User: What surface of the target, a bacterial periplasmic or secreted lipoprotein, does this nanobody cover?

Target, possibly one domain of the protein: MSSALPVLSGREVVRVFETFGWQVARQSVSHIIMVKEGEQVTLSVPDHREVAKGTLRSLIRTAGITVQEFVSGMR

Starting nanobody: QLQLVESGGGLVQAGGSLRLSCTASGSTGLMGWFRQGPGKEREFVAVITSSGGSTYYVDSVKGRFTISRDNAKNTLYLQMNSLKSEDTAVYYCAARSANDVNFYRYWGKGTRVTVSS

Predicted starting complex, target first:
């Protein structure tokens, strides 16, 4: 099992989280805020051409899914 | 098609409270409040998910404003407490269709809130 994450843009990260029920609530110049029905936390996705992998791992943890689940949503 | 109508705006002294309402002509998903102060761009205030299970607020209103909804009445609310002069704005209700991934598609005409000292 690989824990490696690919290089993704902020918008690609958002698209993957949408497959797990997250919805864009706000777009600012630098960040995209996502909310999910019944979840008390939010995701703050940097709107960058490349999202730092540490940031992405933190977002995945906050979303309550595994890296493997996140990667499966890329399809 | 979907129509949103805000109400509850008015003149209030600093430190006071107001409750805004927004009635939708039909079912909605994600709903939010935005505001536009004099000479400023429209800015995000708060959002609530379809069931009301999740909310998010801009930092400047956290702890003072509460967004809620009553889906039986197709109505969105914004309870505004501890109002400050910088809260003076036209407040807009917005709703998002499931098919619009970038921006809120439906907007009301706004309700004016003026906070005086």
């Amino acid at each position: 099992m690989s824990s490696a994450l690919p290089v993704l843009s902020g918008r690609e990260v958002v698209r993957v989280f949408e497959t797990f029920g997250w919805q864009v609530a706000r777009q600012s110049v630098s960040h995209i805020i996502m909310v999910k029905e019944g979840e008390q936390v939010t995701l703050s996705v940097p709107d960058h051409r490349e999202v730092a992998k540490g940031t992405l791992r933190s977002l995945i943890r906050t979303a309550g899914i595994t890296v493997q689940e996140f990667v499966s949503g890329m399809r | 098609q979907l129509q949103l109508v805000e109400s509850g705006g008015g003149l209030v002294q600093a430190g006071g409270s107001l409750r805004l309402s927004c009635t939708a002509s039909g079912s909605t998903g994600l709903m939010g409040w935005f505001r536009q102060g004099p000479g400023k761009e429209r800015e995000f205030v708060a959002v609530i998910t379809s069931s009301g299970g999740s909310t998010y607020y801009v930092d400047s209103v956290k702890g003072r404003f509460t967004i809620s909804r009553d889906n039986a009445k197709n109505t969105l609310y914004l309870q505004m407490n501890s109002l400050k002069s910088e809260d003076t704005a036209v407040y807009y209700c917005a709703a998002r269709s499931a098919n619009d991934v970038n921006f809120y598609r439906y907007w009301g005409k706004g309700t004016r809130v003026t906070v005086s000292s």

Model: It covers strand residues Q23 to Q27, I33 and V35, and loop residues K36 to Q40 and T42. Numbering runs sequentially along each chain, without an antibody scheme. All structures and outcomes here come from computation, not measurement. Each variant is compared with the parent sequence, meaning the best design so far.

User: Binder T49 rests against target V35 and E37 and hydrogen-bonds to E37. What does T49Y do?

Model: It ranks far lower, and no reliable binding mode emerges. Tyrosine keeps a hydroxyl, but carries it on a large ring that probably cannot fit where threonine sits.

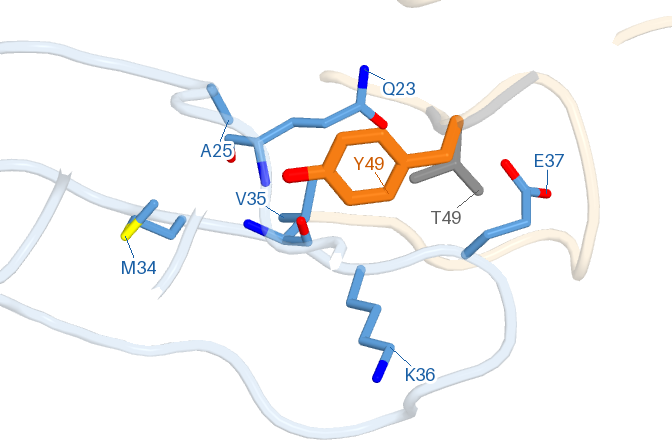
T49Y is overlaid on the parent pose, with the old side chain gray, the new one orange, and target Q23, A25 and M34 to E37 blue. The close-ups each come from a single predicted structure, whose polar contacts are dashed; the description keeps to bonds found in a majority of the models.

User: What about T49S/N99S/Y104L? Besides T49, this changes binder N99, which has no consistent contact, and Y104, which hydrogen-bonds to the backbone of target A25.

Model: The combination is predicted to destabilize the complex greatly, leaving its geometry uncertain. Serine lacks threonine's methyl and leucine lacks tyrosine's hydroxyl, so either loss could matter.

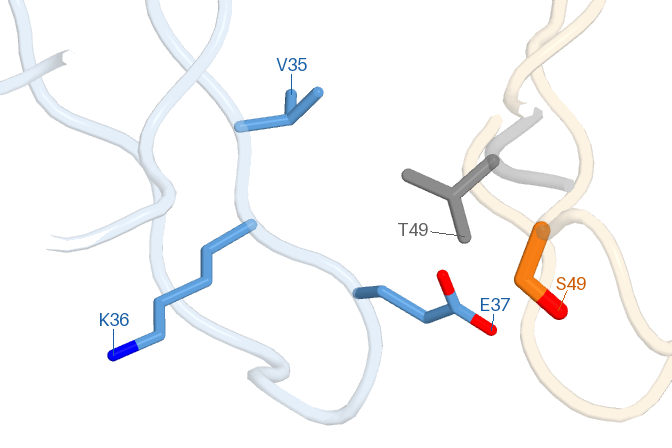
T49S is shown with target V35, K36 and E37.

User: And L30A/T49S/N102S? Binder L30 grazes target Q23, V24, A25 and V35, while N102 grazes target Q27.

Model: This ranks far lower too, with no dependable placement. It shares T49S with the previous variant, which makes that replacement a suspect without isolating it.

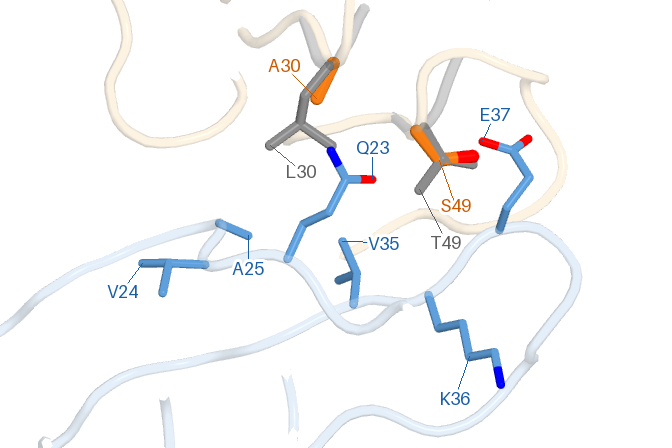
T49S and L30A are overlaid on the parent pose near target Q23 to A25 and V35 to E37.

User: What does T49S do alone, at that contact with target V35 and E37?

Model: It is enough to rank the design far lower and leave the pose unresolved. Serine retains the hydroxyl, so threonine's methyl probably supplies packing or helps orient the hydrogen bond.

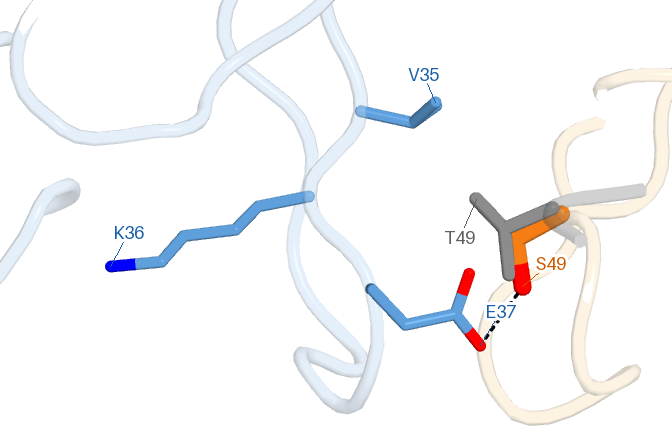
T49S appears beside target V35, K36 and E37.

User: Binder Y56 lies against target I33 and T42. How does Y56V fare?

Model: Strong destabilization is predicted, and the nanobody cannot be placed reliably. Valine is hydrophobic, but probably too short to cover the surface that the ring reaches.

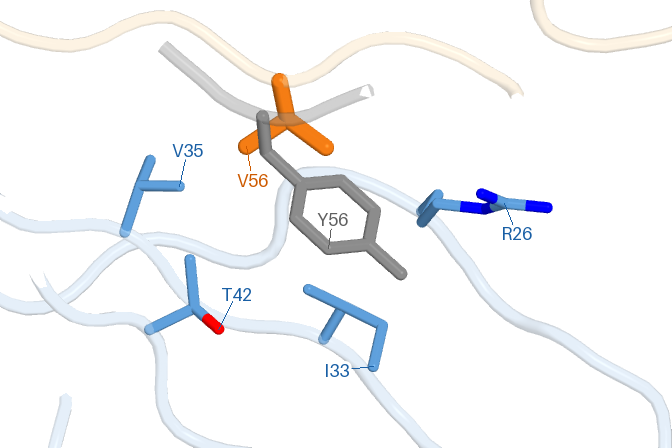
Y56V is shown with target R26, I33, V35 and T42.

User: What about V47W/T49K/G52N? On either side of T49, binder V47 sits against target A25 and G52 brushes target E37.

Model: It ranks far lower, without a trustworthy pose. Lysine could in principle pair with target E37, but it gives up threonine's compact shape, and tryptophan may crowd target A25. Their effects cannot be separated.

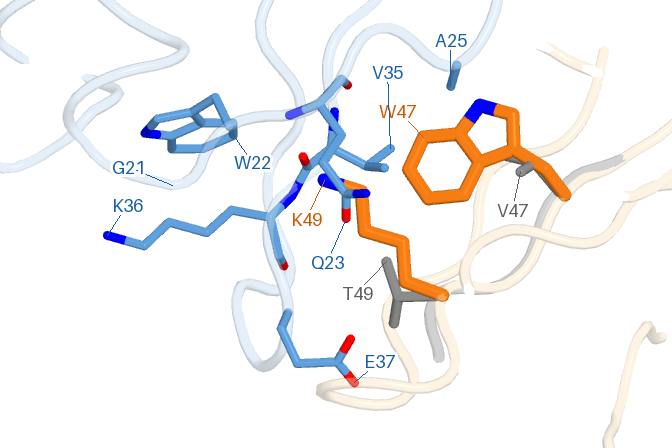
T49K and V47W are overlaid on the parent pose near target G21 to Q23, A25 and V35 to E37.

User: How does T49I do in threonine's place against target V35 and E37?

Model: It is predicted to destabilize the complex severely, and its contacts are uncertain. Isoleucine keeps the branching but is larger and has no hydroxyl. With the serine and tyrosine results, this suggests that the site needs small size, a methyl and a hydroxyl together.

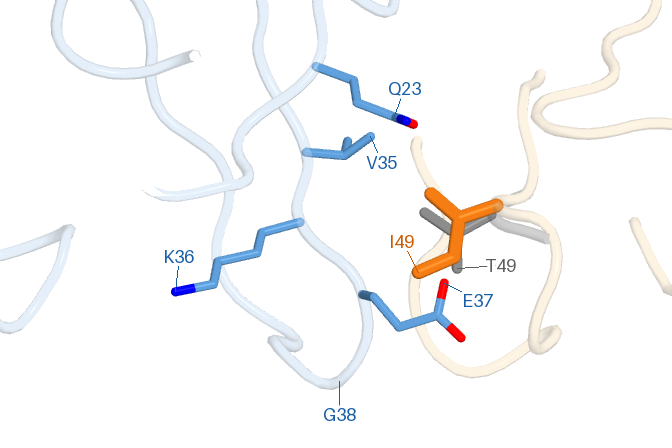
T49I is shown with target Q23 and V35 to G38.

User: What if Y104Q replaces the tyrosine that bonds to the backbone of target A25?

Model: The variant ranks far lower and has no clear binding mode. Glutamine can form hydrogen bonds, but may lack the reach and rigidity to make this one.

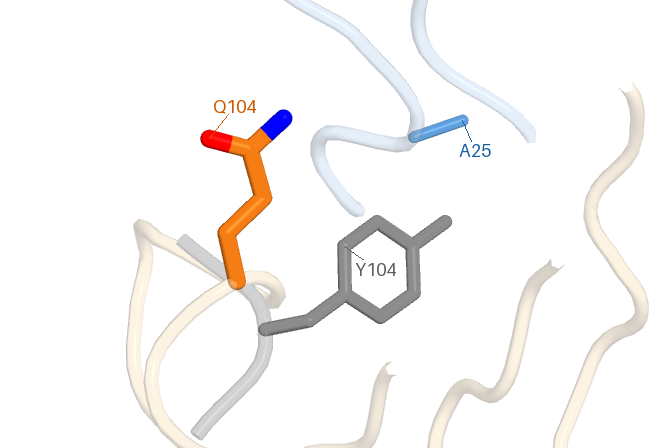
Y104Q appears beside target A25.

User: Binder G53 makes a backbone hydrogen bond to target Q40. What happens with G53T?

Model: It ranks higher and becomes the parent sequence. T53 hydrogen-bonds to target E37 and the backbone of G38, although binder S51 stops packing against E37. The added hydroxyl plausibly secures this polar target loop.

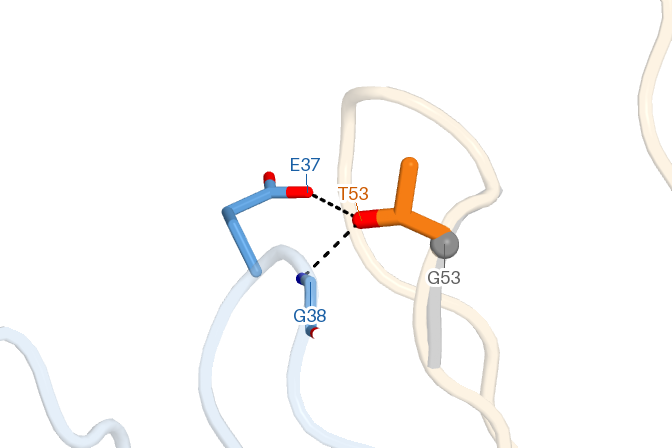
G53T is shown with target E37 and G38.

User: Binder R96 hydrogen-bonds to the backbone of target V24. What about R96L?

Model: It is predicted to destabilize the complex. L96 makes no persistent contact with the target, probably because its shorter, nonpolar side chain cannot donate a hydrogen bond to that strand.

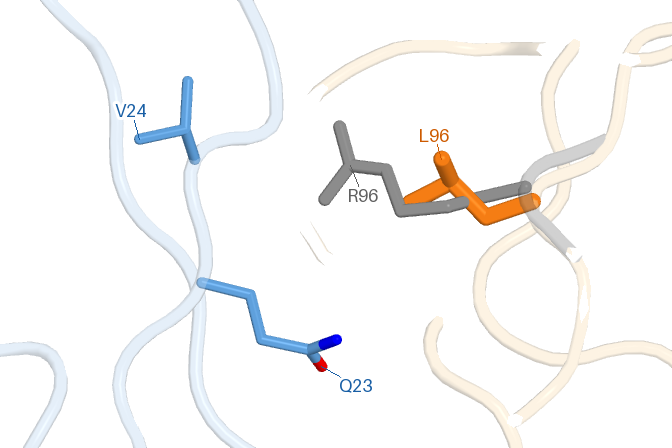
R96L appears with target Q23 and V24.

User: And V47A/S50R/Y104N? Binder V47 and Y104 both contact target A25, and the backbone of S50 bonds to target E37.

Model: This ranks far below the parent sequence, with no settled pose. Shortening both side chains that meet target A25 may loosen that patch, though the bulky arginine could also contribute.

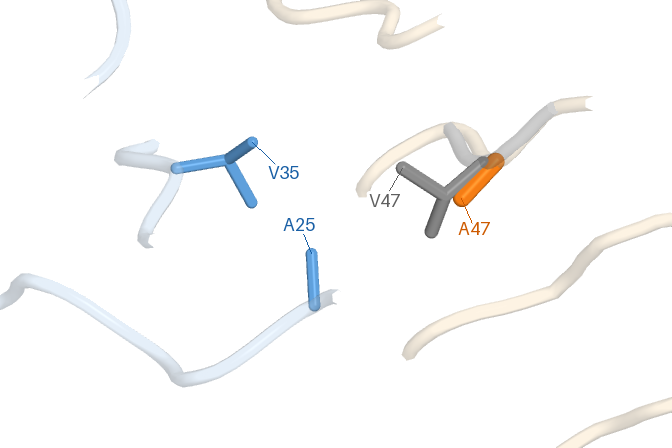
V47A is overlaid on the parent pose beside target A25 and V35.

User: What does L30V/S50G/N102D do? Binder L30 now rests against target Q23, S50 bonds to target E37, and N102 skims target Q27.

Model: A large destabilization is predicted, and the arrangement is uncertain. Valine may lose leucine's packing, glycine adds flexibility and aspartate adds charge, but none can be singled out.

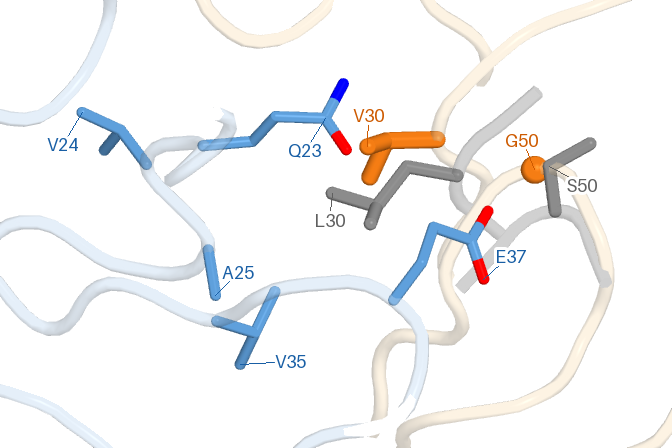
L30V and S50G are shown with target Q23 to A25, V35 and E37.

User: Binder T49 still contacts target V35 and E37. How does T49S fare with T53 present?

Model: It ranks lower, though the drop is smaller than before. S49 keeps its hydrogen bond and packing with target E37 but loses V35. That supports a packing role for threonine's methyl, while binder T53 may help preserve the pose.

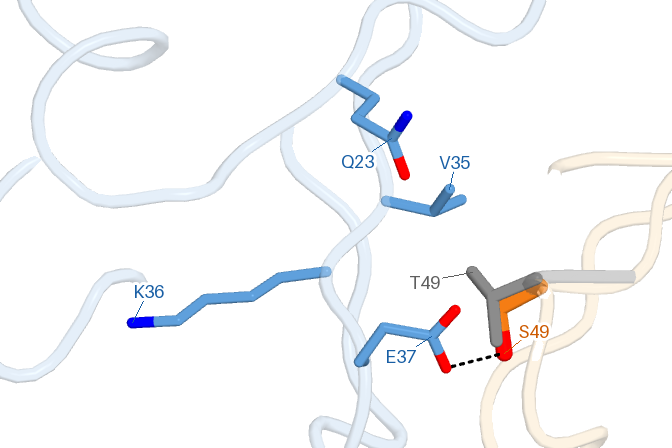
T49S appears with target Q23, V35, K36 and E37.

User: What about L30M/T53N/Y56V? These binder positions contact target Q23, E37 and G38, and I33 and T42, respectively.

Model: The variant ranks far lower and cannot be positioned with confidence. Y56V alone has a similar effect on the starting design, so it may suffice here, leaving the other replacements hard to judge.

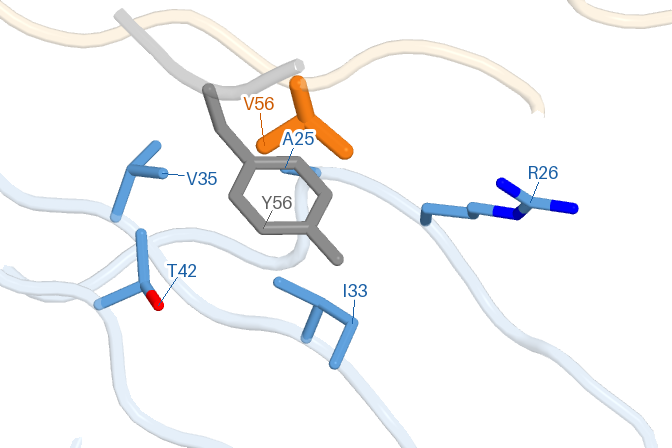
Y56V is shown with target A25, R26, I33, V35 and T42.

User: Binder S51 hydrogen-bonds to target E37 through both backbone and side chain. What does S51R do?

Model: It is predicted to stabilize the complex, and joins G53T in the parent sequence. R51 keeps the backbone bond, lies against target E37 and forms a salt bridge with it. The charge pairing probably outweighs the loss of a bond from binder S54 to the backbone of target G38.

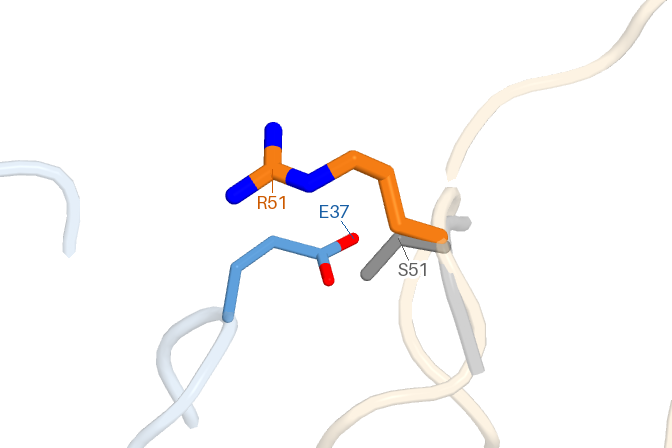
S51R appears beside target E37.

User: Binder Y56 now lies against target R26, I33 and T42. How about Y56R?

Model: That ranks far lower, with no credible pose. Arginine may be repelled by target R26, but since valine also ranks far lower, loss of the aromatic ring is the simpler shared explanation.

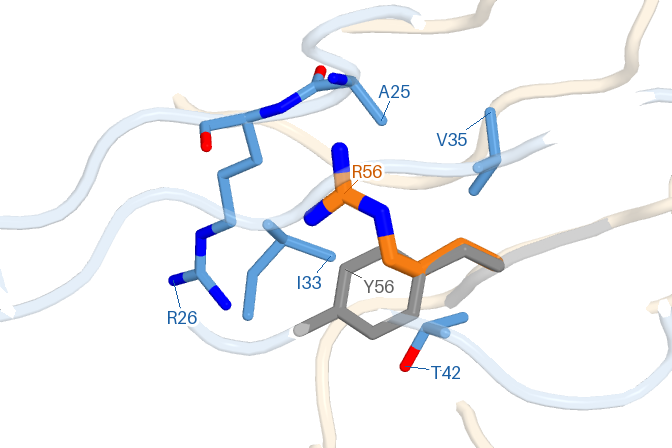
Y56R is overlaid on the parent pose near target A25, R26, I33, V35 and T42.

User: And G29S/S50G/F103L? Binder G29 and F103 have no lasting target contacts, while the S50 backbone bonds to target E37.

Model: Together they rank higher, and all three enter the parent sequence. L103 settles against target V24 and A25, G50 keeps the backbone bond, and S29 still lacks a stable contact. Binder T53 also gains a backbone bond to target E37. Leucine's hydrophobic packing is a plausible cause, but no variant isolates it.

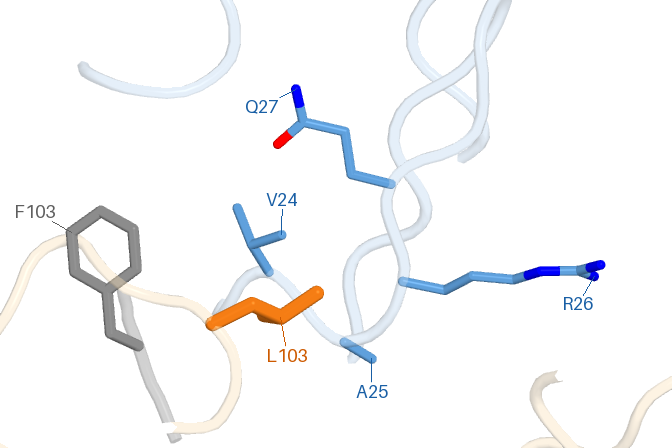
F103L is shown with target V24, A25, R26 and Q27.

User: Binder G52 only brushes target E37. What happens with G52D?

Model: It is predicted to destabilize the complex greatly. D52 likewise makes only glancing contact with target E37, so the contacts do not explain the drop. The binder loop may need glycine's backbone freedom, or the two negative charges may repel.

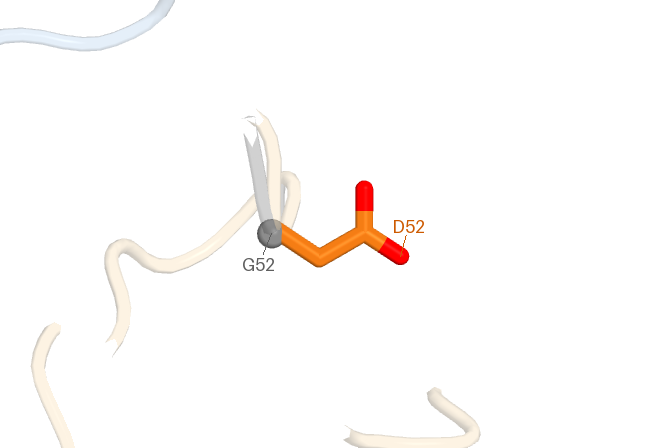
G52D is shown with no target residue near enough to be drawn.

User: Which design is best overall?

Model: The one carrying G29S/S50G/S51R/G53T/F103L ranks far higher than the start, and its interface is confidently predicted.

Its sequence is: QLQLVESGGGLVQAGGSLRLSCTASGSTSLMGWFRQGPGKEREFVAVITGRGTSTYYVDSVKGRFTISRDNAKNTLYLQMNSLKSEDTAVYYCAARSANDVNLYRYWGKGTRVTVSS

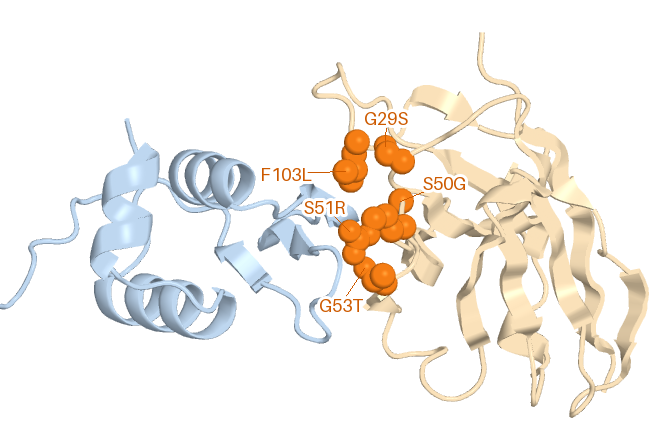
The whole complex shows the target in pale blue and the binder in pale orange, with side chains that differ from the start as orange spheres.

User: What does this target want from a binder?

Model: The predictions favor a polar network around target E37. Binder T49 supplies a hydroxyl while packing against target V35, R51 supplies positive charge, and T53 adds another hydroxyl. The backbones of binder positions 50, 51 and 53 also bond to E37, and S54 holds the backbone of target K36 and E39.

Along the strands, they favor aromatic binder Y56 against target R26, I33 and nearby T42, and hydrophobic V47 and L103 around target A25. Binder R96 and Y104 provide long hydrogen-bond donors that reach the backbone of target V24 and A25. Binder F44 also rests on target R26, though no variant tests it.

The predictions argue against replacing binder T49 even with a similar residue, removing the ring at 56 or 104, putting leucine at 96, or introducing aspartate at 52.